Designing a minibinder against a Bacillota phosphoesterase

The target is a phosphoesterase from Bacillota: MKVLVISDSHGAVFESHINEIKTHGDYDILIHCGDKYNDAQKFADKLNINTVYQVPGNCDYNVIEKGIIFKEIMGRNVLITHGHIHNVKYNLDALKKFAEENNADVVLFGHTHDQLTEYMDKTLFFNPGSTIFPRKGNGSYGILEFTDNDIKCSVMTLEN

The starting binder is: GFLRRRLAKAIIKKAQSIIDDIEKSGGKIDYDALKKLAKAIKDMLDKVDFEEDDADNIFAKAMAIEVFVKNGETDADTAITILESLQEALENA

Structure prediction before any mutation:
Amino acid sequence: MKVLVISDSHGAVFESHINEIKTHGDYDILIHCGDKYNDAQKFADKLNINTVYQVPGNCDYNVIEKGIIFKEIMGRNVLITHGHIHNVKYNLDALKKFAEENNADVVLFGHTHDQLTEYMDKTLFFNPGSTIFPRKGNGSYGILEFTDNDIKCSVMTLEN
Amino acid sequence: GFLRRRLAKAIIKKAQSIIDDIEKSGGKIDYDALKKLAKAIKDMLDKVDFEEDDADNIFAKAMAIEVFVKNGETDADTAITILESLQEALENA
């Protein structure tokens, strides 16, 4: 199961970025970690992705949908949040505790605009970075391939 | 303060002018106007203080505009979305 993970696109759903993302084939699920919530459906429509999971970020002023959601993907409990609720710009301690309390296998988040791929105990923490405002280097997005046995994580760069 | 509010209003008005021009022209993009707007946003952020998350959000809109110009993006709806997002960010800061 191939999952596209995007965050912190800030209204910038660019055709040039869509074309780059398409070069990796088809995707089963789009996950958008916020800033901006409504970007998720725009990416999904242009990429022909029918399953979309999305959360609002701190820049989503009028979005009342849940800021924290859980989805089962290939038998894994996947926690999806922007990260601002757990103050991830400060450190990851609150998010780690919340993930442990909720038995998350995977934590997908954004907010920092910093890419992260790290196992903390048995839990995978993944941040795809921002498509348009990276802290370092180029804009980025994530590809997670779920199988019965493992999760293959890739952070992909975008021309900006 | 008074300066922050006045500069924010000027940027909101400039963004609206660009939106109006895009709509009147049937989708034509004035890249020079977008470049000037992105510079004005950055200049404002250098002159006045915002809360950290507000400053980051406003700066992200300037970056989105700059990438739009750099990539030669032509989608009018995307340009308008970014500009409206900027206006919203300034109104809520």

All structures and binding outcomes here are computed predictions, not measurements.

Should I prioritize D54R with V67W when choosing which binders to make? In binder helix 3, Asp54 has no lasting target contact, while Val67 rests against target Phe14 and Asn160. No, predicted binding falls, so the starting binder remains the working design. Arg54 hydrogen-bonds to target Tyr61 and Trp67 keeps valine's partners, but binder Lys70 loses its hold on Asn160. The bulky indole may crowd that spot, though either change could be responsible.

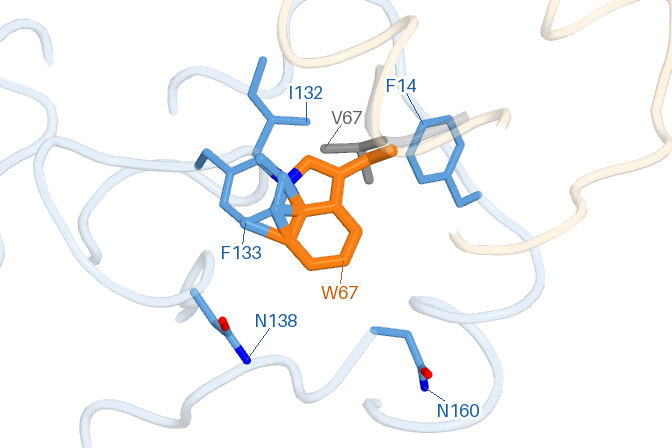
V67W, with the old side chain gray, the new one orange, and target residues including Phe14, Ile132 and Asn160 blue. In every panel, a dashed line is a polar contact in that particular model; a bond that most other predictions lack is treated as absent in the text.

Is E73D predicted to strengthen or weaken binding? Glu73, in a binder loop, lies against target Phe14 and hydrogen-bonds to Ser16 and the Glu15 backbone. It is predicted to weaken it. Asp73 only grazes Phe14, probably because it is one carbon too short to reach those hydrogen-bond partners.

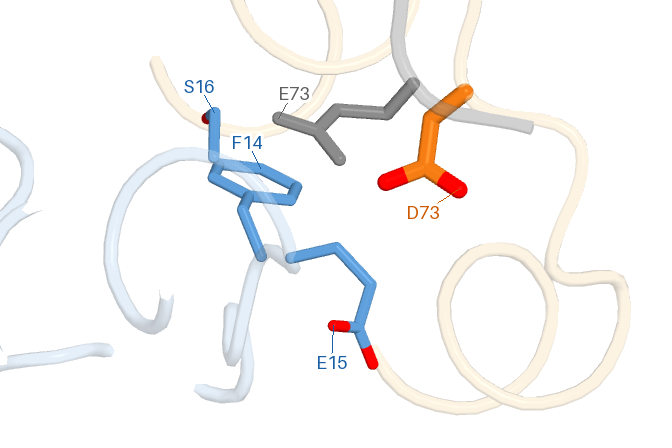
E73D beside target Phe14, Glu15 and Ser16.

Does A60F strengthen the binder's hold? Ala60, in helix 3, sits against target His10 and Phe133. No, predicted binding gets far weaker. The binder can no longer be placed reliably, so its contacts are unknown. A phenyl ring probably cannot fit where the methyl group sits.

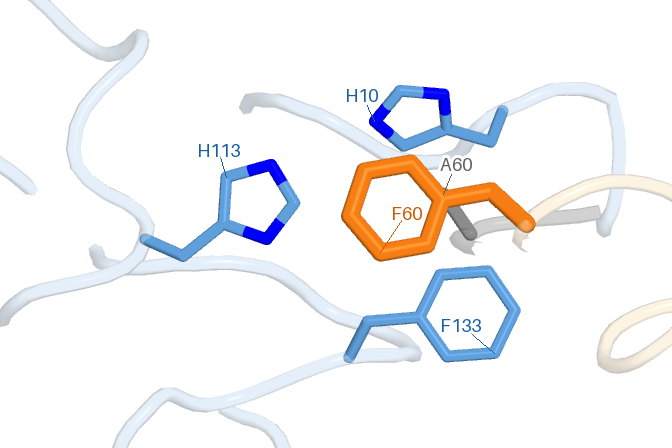
A60F with target His10, His113 and Phe133.

Should I prioritize F59E with V67I? Binder Phe59 contacts target Phe133, and Val67 meets target Phe14 and Asn160. Yes, predicted binding rises, and both changes enter the working design. Glu59 still touches Phe133, while Ile67 adds target Ile132 to valine's contacts. One extra carbon may fill this hydrophobic patch better, but the trial does not separate the two changes.

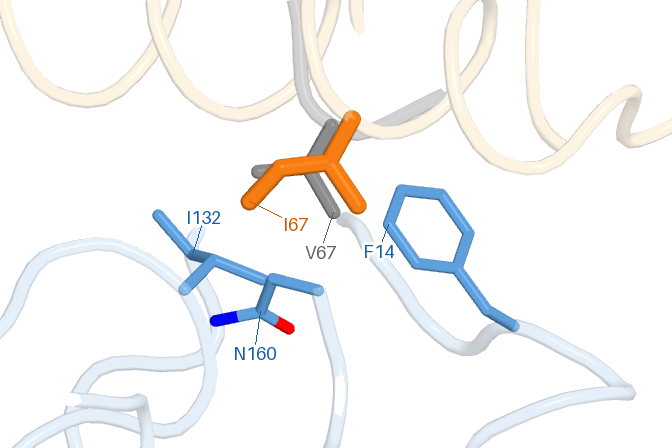
V67I among target Phe14, Ile132 and Asn160.

Is K61M with A64T expected to strengthen or weaken binding? In helix 3, Lys61 touches and hydrogen-bonds to target His10, while Ala64 brushes target Ala12, Phe14 and Ile132. It is expected to weaken it greatly. Met61 hardly reaches His10, Thr64 presses on Ile132, and binder Asn57 loses its hydrogen bond to target Tyr61. Looser contact with His10 or crowding by the branched threonine could be the cause.

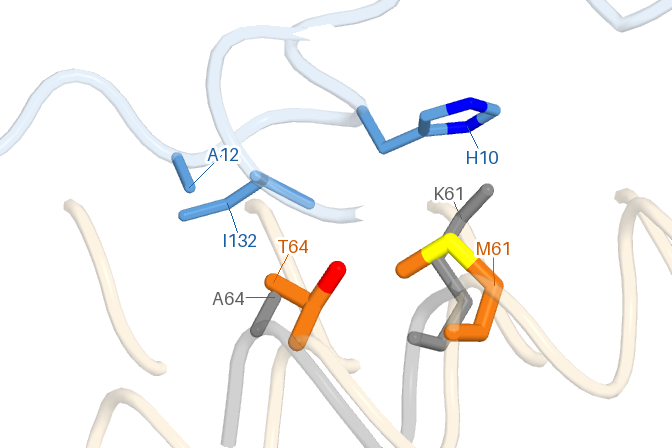
A64T and K61M near target His10, Ala12 and Ile132.

Does N71H tighten the binder's grip? Asn71, in helix 3, hydrogen-bonds to target Ser16. Yes, modelled binding strengthens, and the change joins the working design. His71 keeps that bond, adds one to the target's Glu159 backbone, and lies against Ser16 and Asn160. With two nitrogens, its ring seems able to bridge separate stretches of the target.

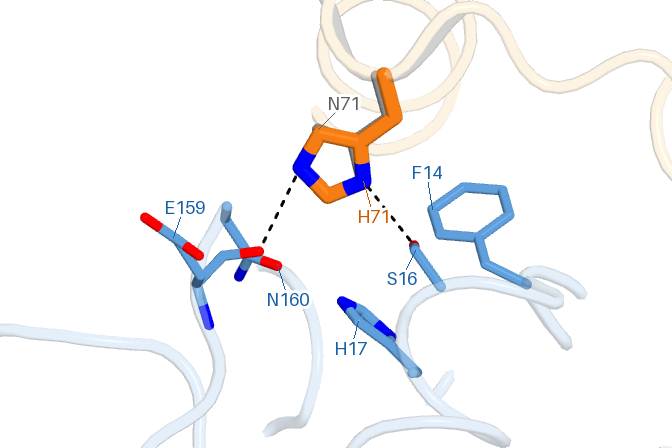
N71H with target Ser16, Glu159 and Asn160.

Should A60S with E88R be a priority? Binder Ala60 contacts target His10 and Phe133, while Glu88, in helix 4, forms a salt bridge with target Lys36 and touches Tyr61. No, predicted binding falls sharply. Ser60 keeps only Phe133, Arg88 finds no stable partner, and the binder shifts, breaking the original salt bridges of its Asp53 and Asp56. Repulsion between Arg88 and Lys36 is plausible, as is a cost for burying serine's hydroxyl.

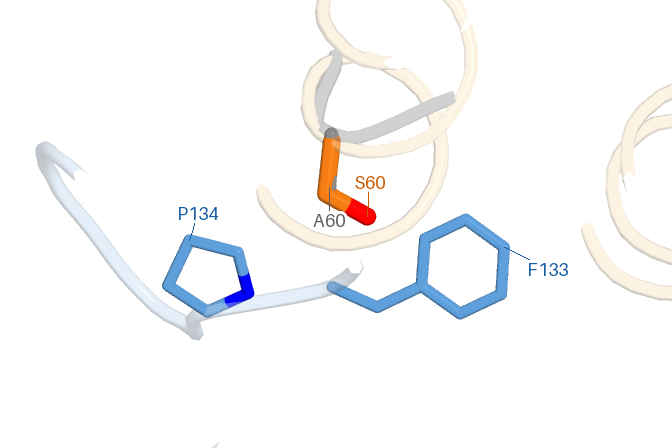
A60S near target Phe133 and Pro134, with the old binder overlaid on the new pose.

Is K61L predicted to strengthen or weaken binding? Binder Lys61 leans on target His10 and hydrogen-bonds to it. Neither; predicted binding stays about the same, and lysine is retained. Leu61 keeps the packing, while binder Asn57 gains a hydrogen bond to His10, perhaps compensating. Lysine thus appears dispensable, which casts some suspicion on A64T in the earlier pair.

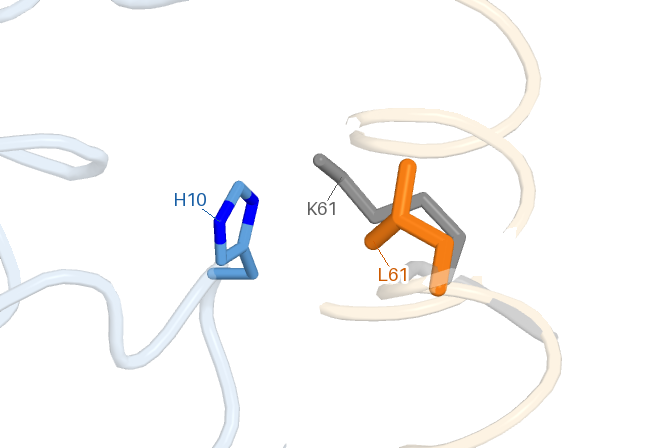
K61L beside target His10.

Does S85N strengthen the hold on the target? Ser85, in helix 4, only skims target Lys36. No, computed binding stays roughly where it was, so serine remains. Asn85 brushes target His10, Gly11 and Lys36, apparently too lightly to matter.

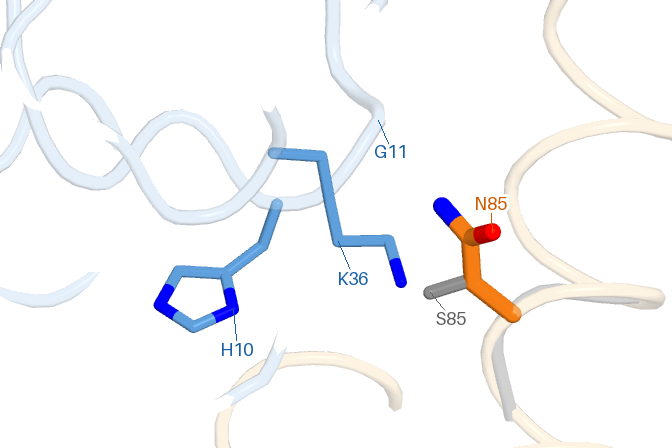
S85N near target His10, Gly11 and Lys36.

Should I prioritize A89D? Ala89, in helix 4, makes glancing contact with target Tyr61. Yes, predicted binding rises, and the working design takes the change. Asp89 hydrogen-bonds to Tyr61 as binder Asn57 gives up its own bond there, and binder Ile82 gains contact with target Gly11. A carboxylate may be the better partner for the tyrosine hydroxyl.

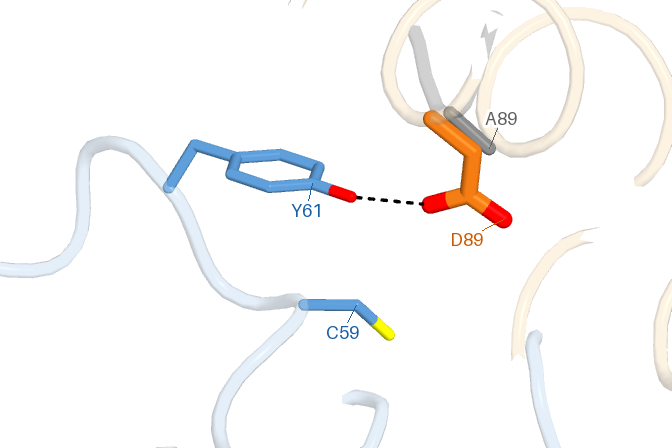
A89D with target Cys59 and Tyr61.

Is D89E expected to strengthen or weaken binding? Binder Asp89 now hydrogen-bonds to target Tyr61. It is expected to weaken it. Glu89 keeps the bond and even adds packing against Tyr61, so the contacts do not explain the loss. A longer, more flexible side chain may cost more to hold in place.

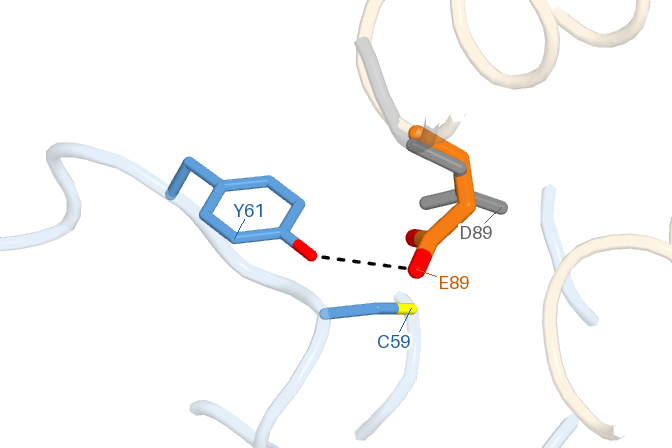
D89E with target Cys59 and Tyr61.

Does E59Y improve the binder's grip? Binder Glu59 rests on target Phe133. No, predicted binding is about level, and glutamate stays. Tyr59 touches the same residue, suggesting that an aromatic ring offers no special advantage here.

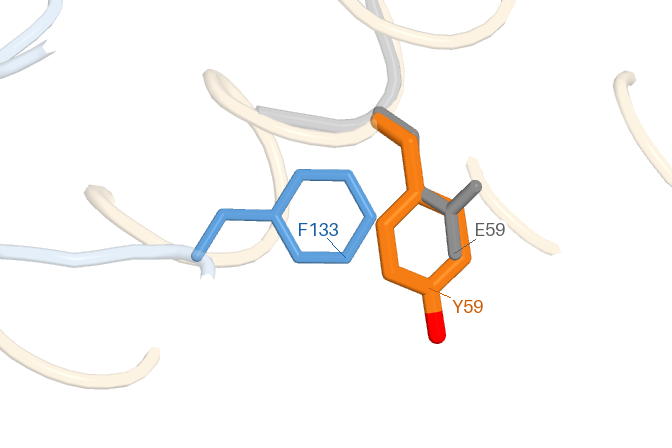
E59Y beside target Phe133.

Should I put A64L with I82N ahead of other candidates? Binder Ala64 lightly touches target Ala12 and Phe14, while Ile82, in helix 4, covers both and Gly11. No, predicted binding drops steeply. No dependable bound arrangement emerges, leaving the new contacts unknown. Leucine may overfill a narrow space, asparagine may spoil a hydrophobic contact, or both.

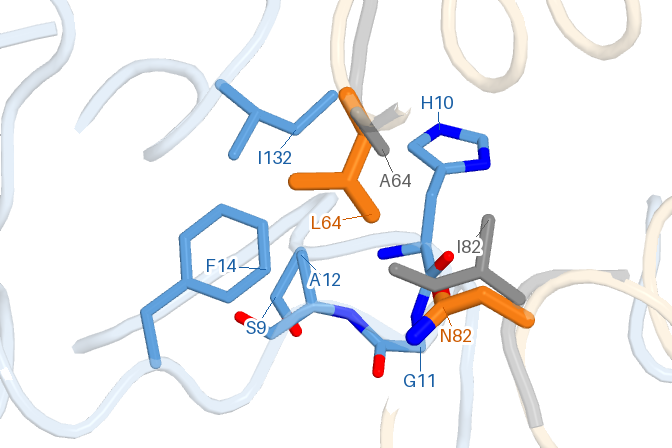
I82N and A64L overlaid on the earlier design's pose, near target Gly11, Ala12, Phe14 and Ile132.

Is N92Q predicted to strengthen or weaken binding? Asn92, near the end of helix 4, lies against target Tyr61. Neither; predicted binding hardly moves, and the change is set aside. Gln92 makes the same contact, so its added length seems to bring nothing.

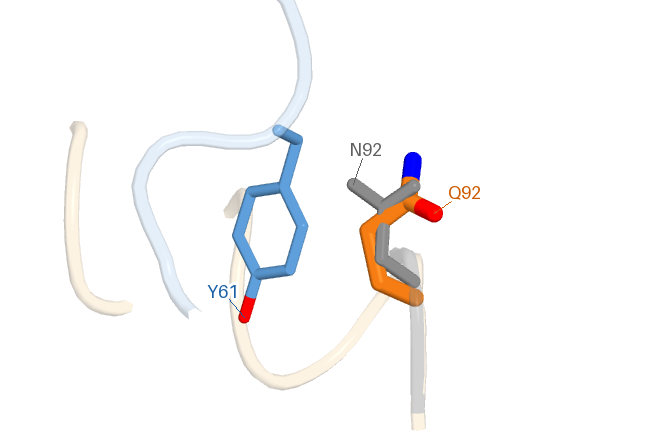
N92Q beside target Tyr61.

Does N92H strengthen the binder's hold? It replaces the same asparagine against target Tyr61. No, modelled binding again stays about the same, and Asn92 remains. His92 also rests on Tyr61, suggesting that this position accepts several polar shapes.

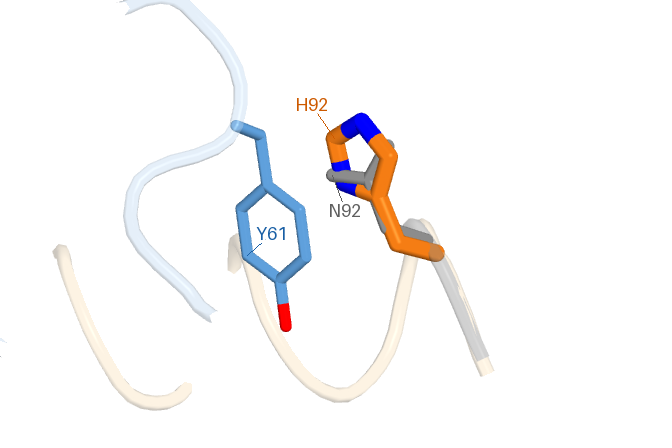
N92H beside target Tyr61.

Should I prioritize T78E? Thr78, in helix 4, sits against target Phe14. No, predicted binding falls. Glu78 still meets Phe14, touches target Val13 and hydrogen-bonds to its backbone. However, binder Glu73 loses its bond to the target's Glu15 backbone, and binder Ile82 leaves target Gly11. These losses may outweigh the new bond.

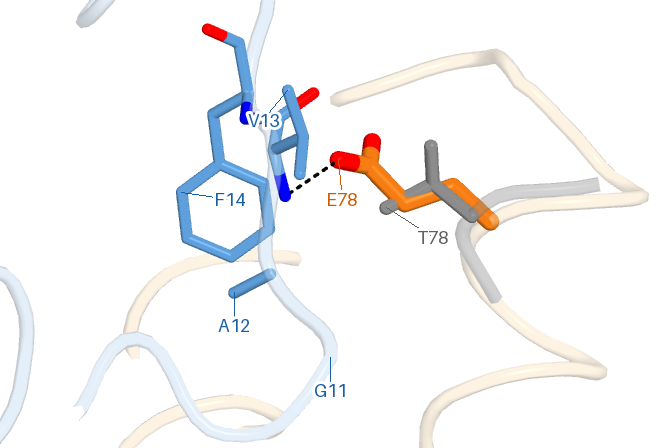
T78E among target Gly11, Ala12, Val13 and Phe14.

Is H71E with E88P predicted to strengthen or weaken binding? Binder His71 hydrogen-bonds to target Ser16 and the Glu159 backbone and touches Asn160, while binder Glu88 pairs with target Lys36 and contacts Tyr61. It is predicted to weaken it. Glu71 keeps only Asn160, Pro88 keeps only Tyr61, and binder Lys70 lets go of Asn160. The missing polar bonds probably matter, and proline may distort helix 4, but neither change is tested alone.

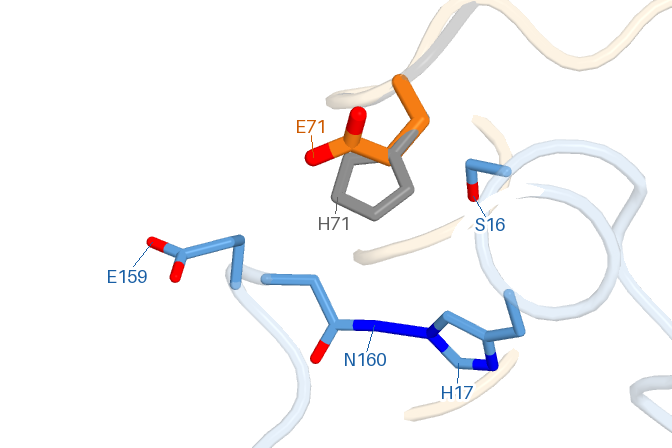
H71E with target Ser16, His17, Glu159 and Asn160.

The best design carries F59E, V67I, N71H and A89D and is predicted to bind far better than the start: GFLRRRLAKAIIKKAQSIIDDIEKSGGKIDYDALKKLAKAIKDMLDKVDFEEDDADNIEAKAMAIEIFVKHGETDADTAITILESLQEDLENA

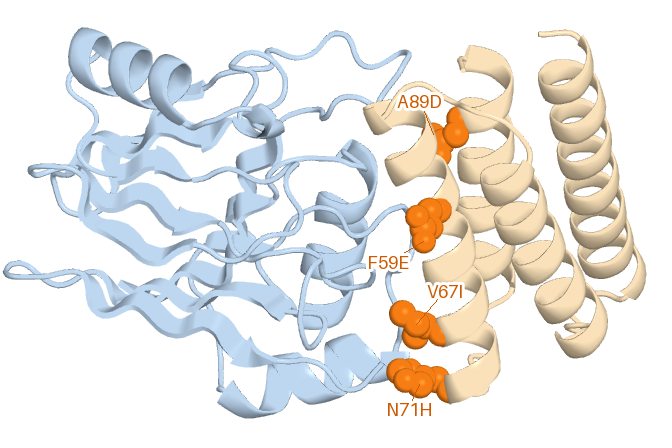
The final complex, with the target pale blue, the binder pale orange and the side chains that differ from the start as orange spheres.

Against this target, the predictions favor a closely fitted hydrophobic center. Binder Ile67, Phe68, Thr78 and Ile82 gather around target Phe14, while binder Ala60 and Met63 meet target Phe133. Alanine appears best kept at binder positions 60 and 64, and a medium aliphatic side chain at 67 and 82, although among these positions only 60 is ever changed alone.

Around that center, the predictions favor polar side chains of the proper reach: histidine at 71 for target Ser16 and the Glu159 backbone, glutamate at 73 for target Ser16 and the Glu15 backbone, and aspartate at 89 for target Tyr61. The binder's acidic Asp53, Asp56 and Glu88 complement the target's basic Lys89, Arg135 and Lys36, though their separate contributions are untested. Binder positions 59, 85 and 92 allow some variety, and 61 accepts leucine.

The predictions argue against bulk at binder position 60, glutamate at 78, and treating aspartate and glutamate as interchangeable at 73 or 89. Paired changes also counsel caution with tryptophan at 67, larger residues at 64, asparagine at 82, and arginine or proline at 88.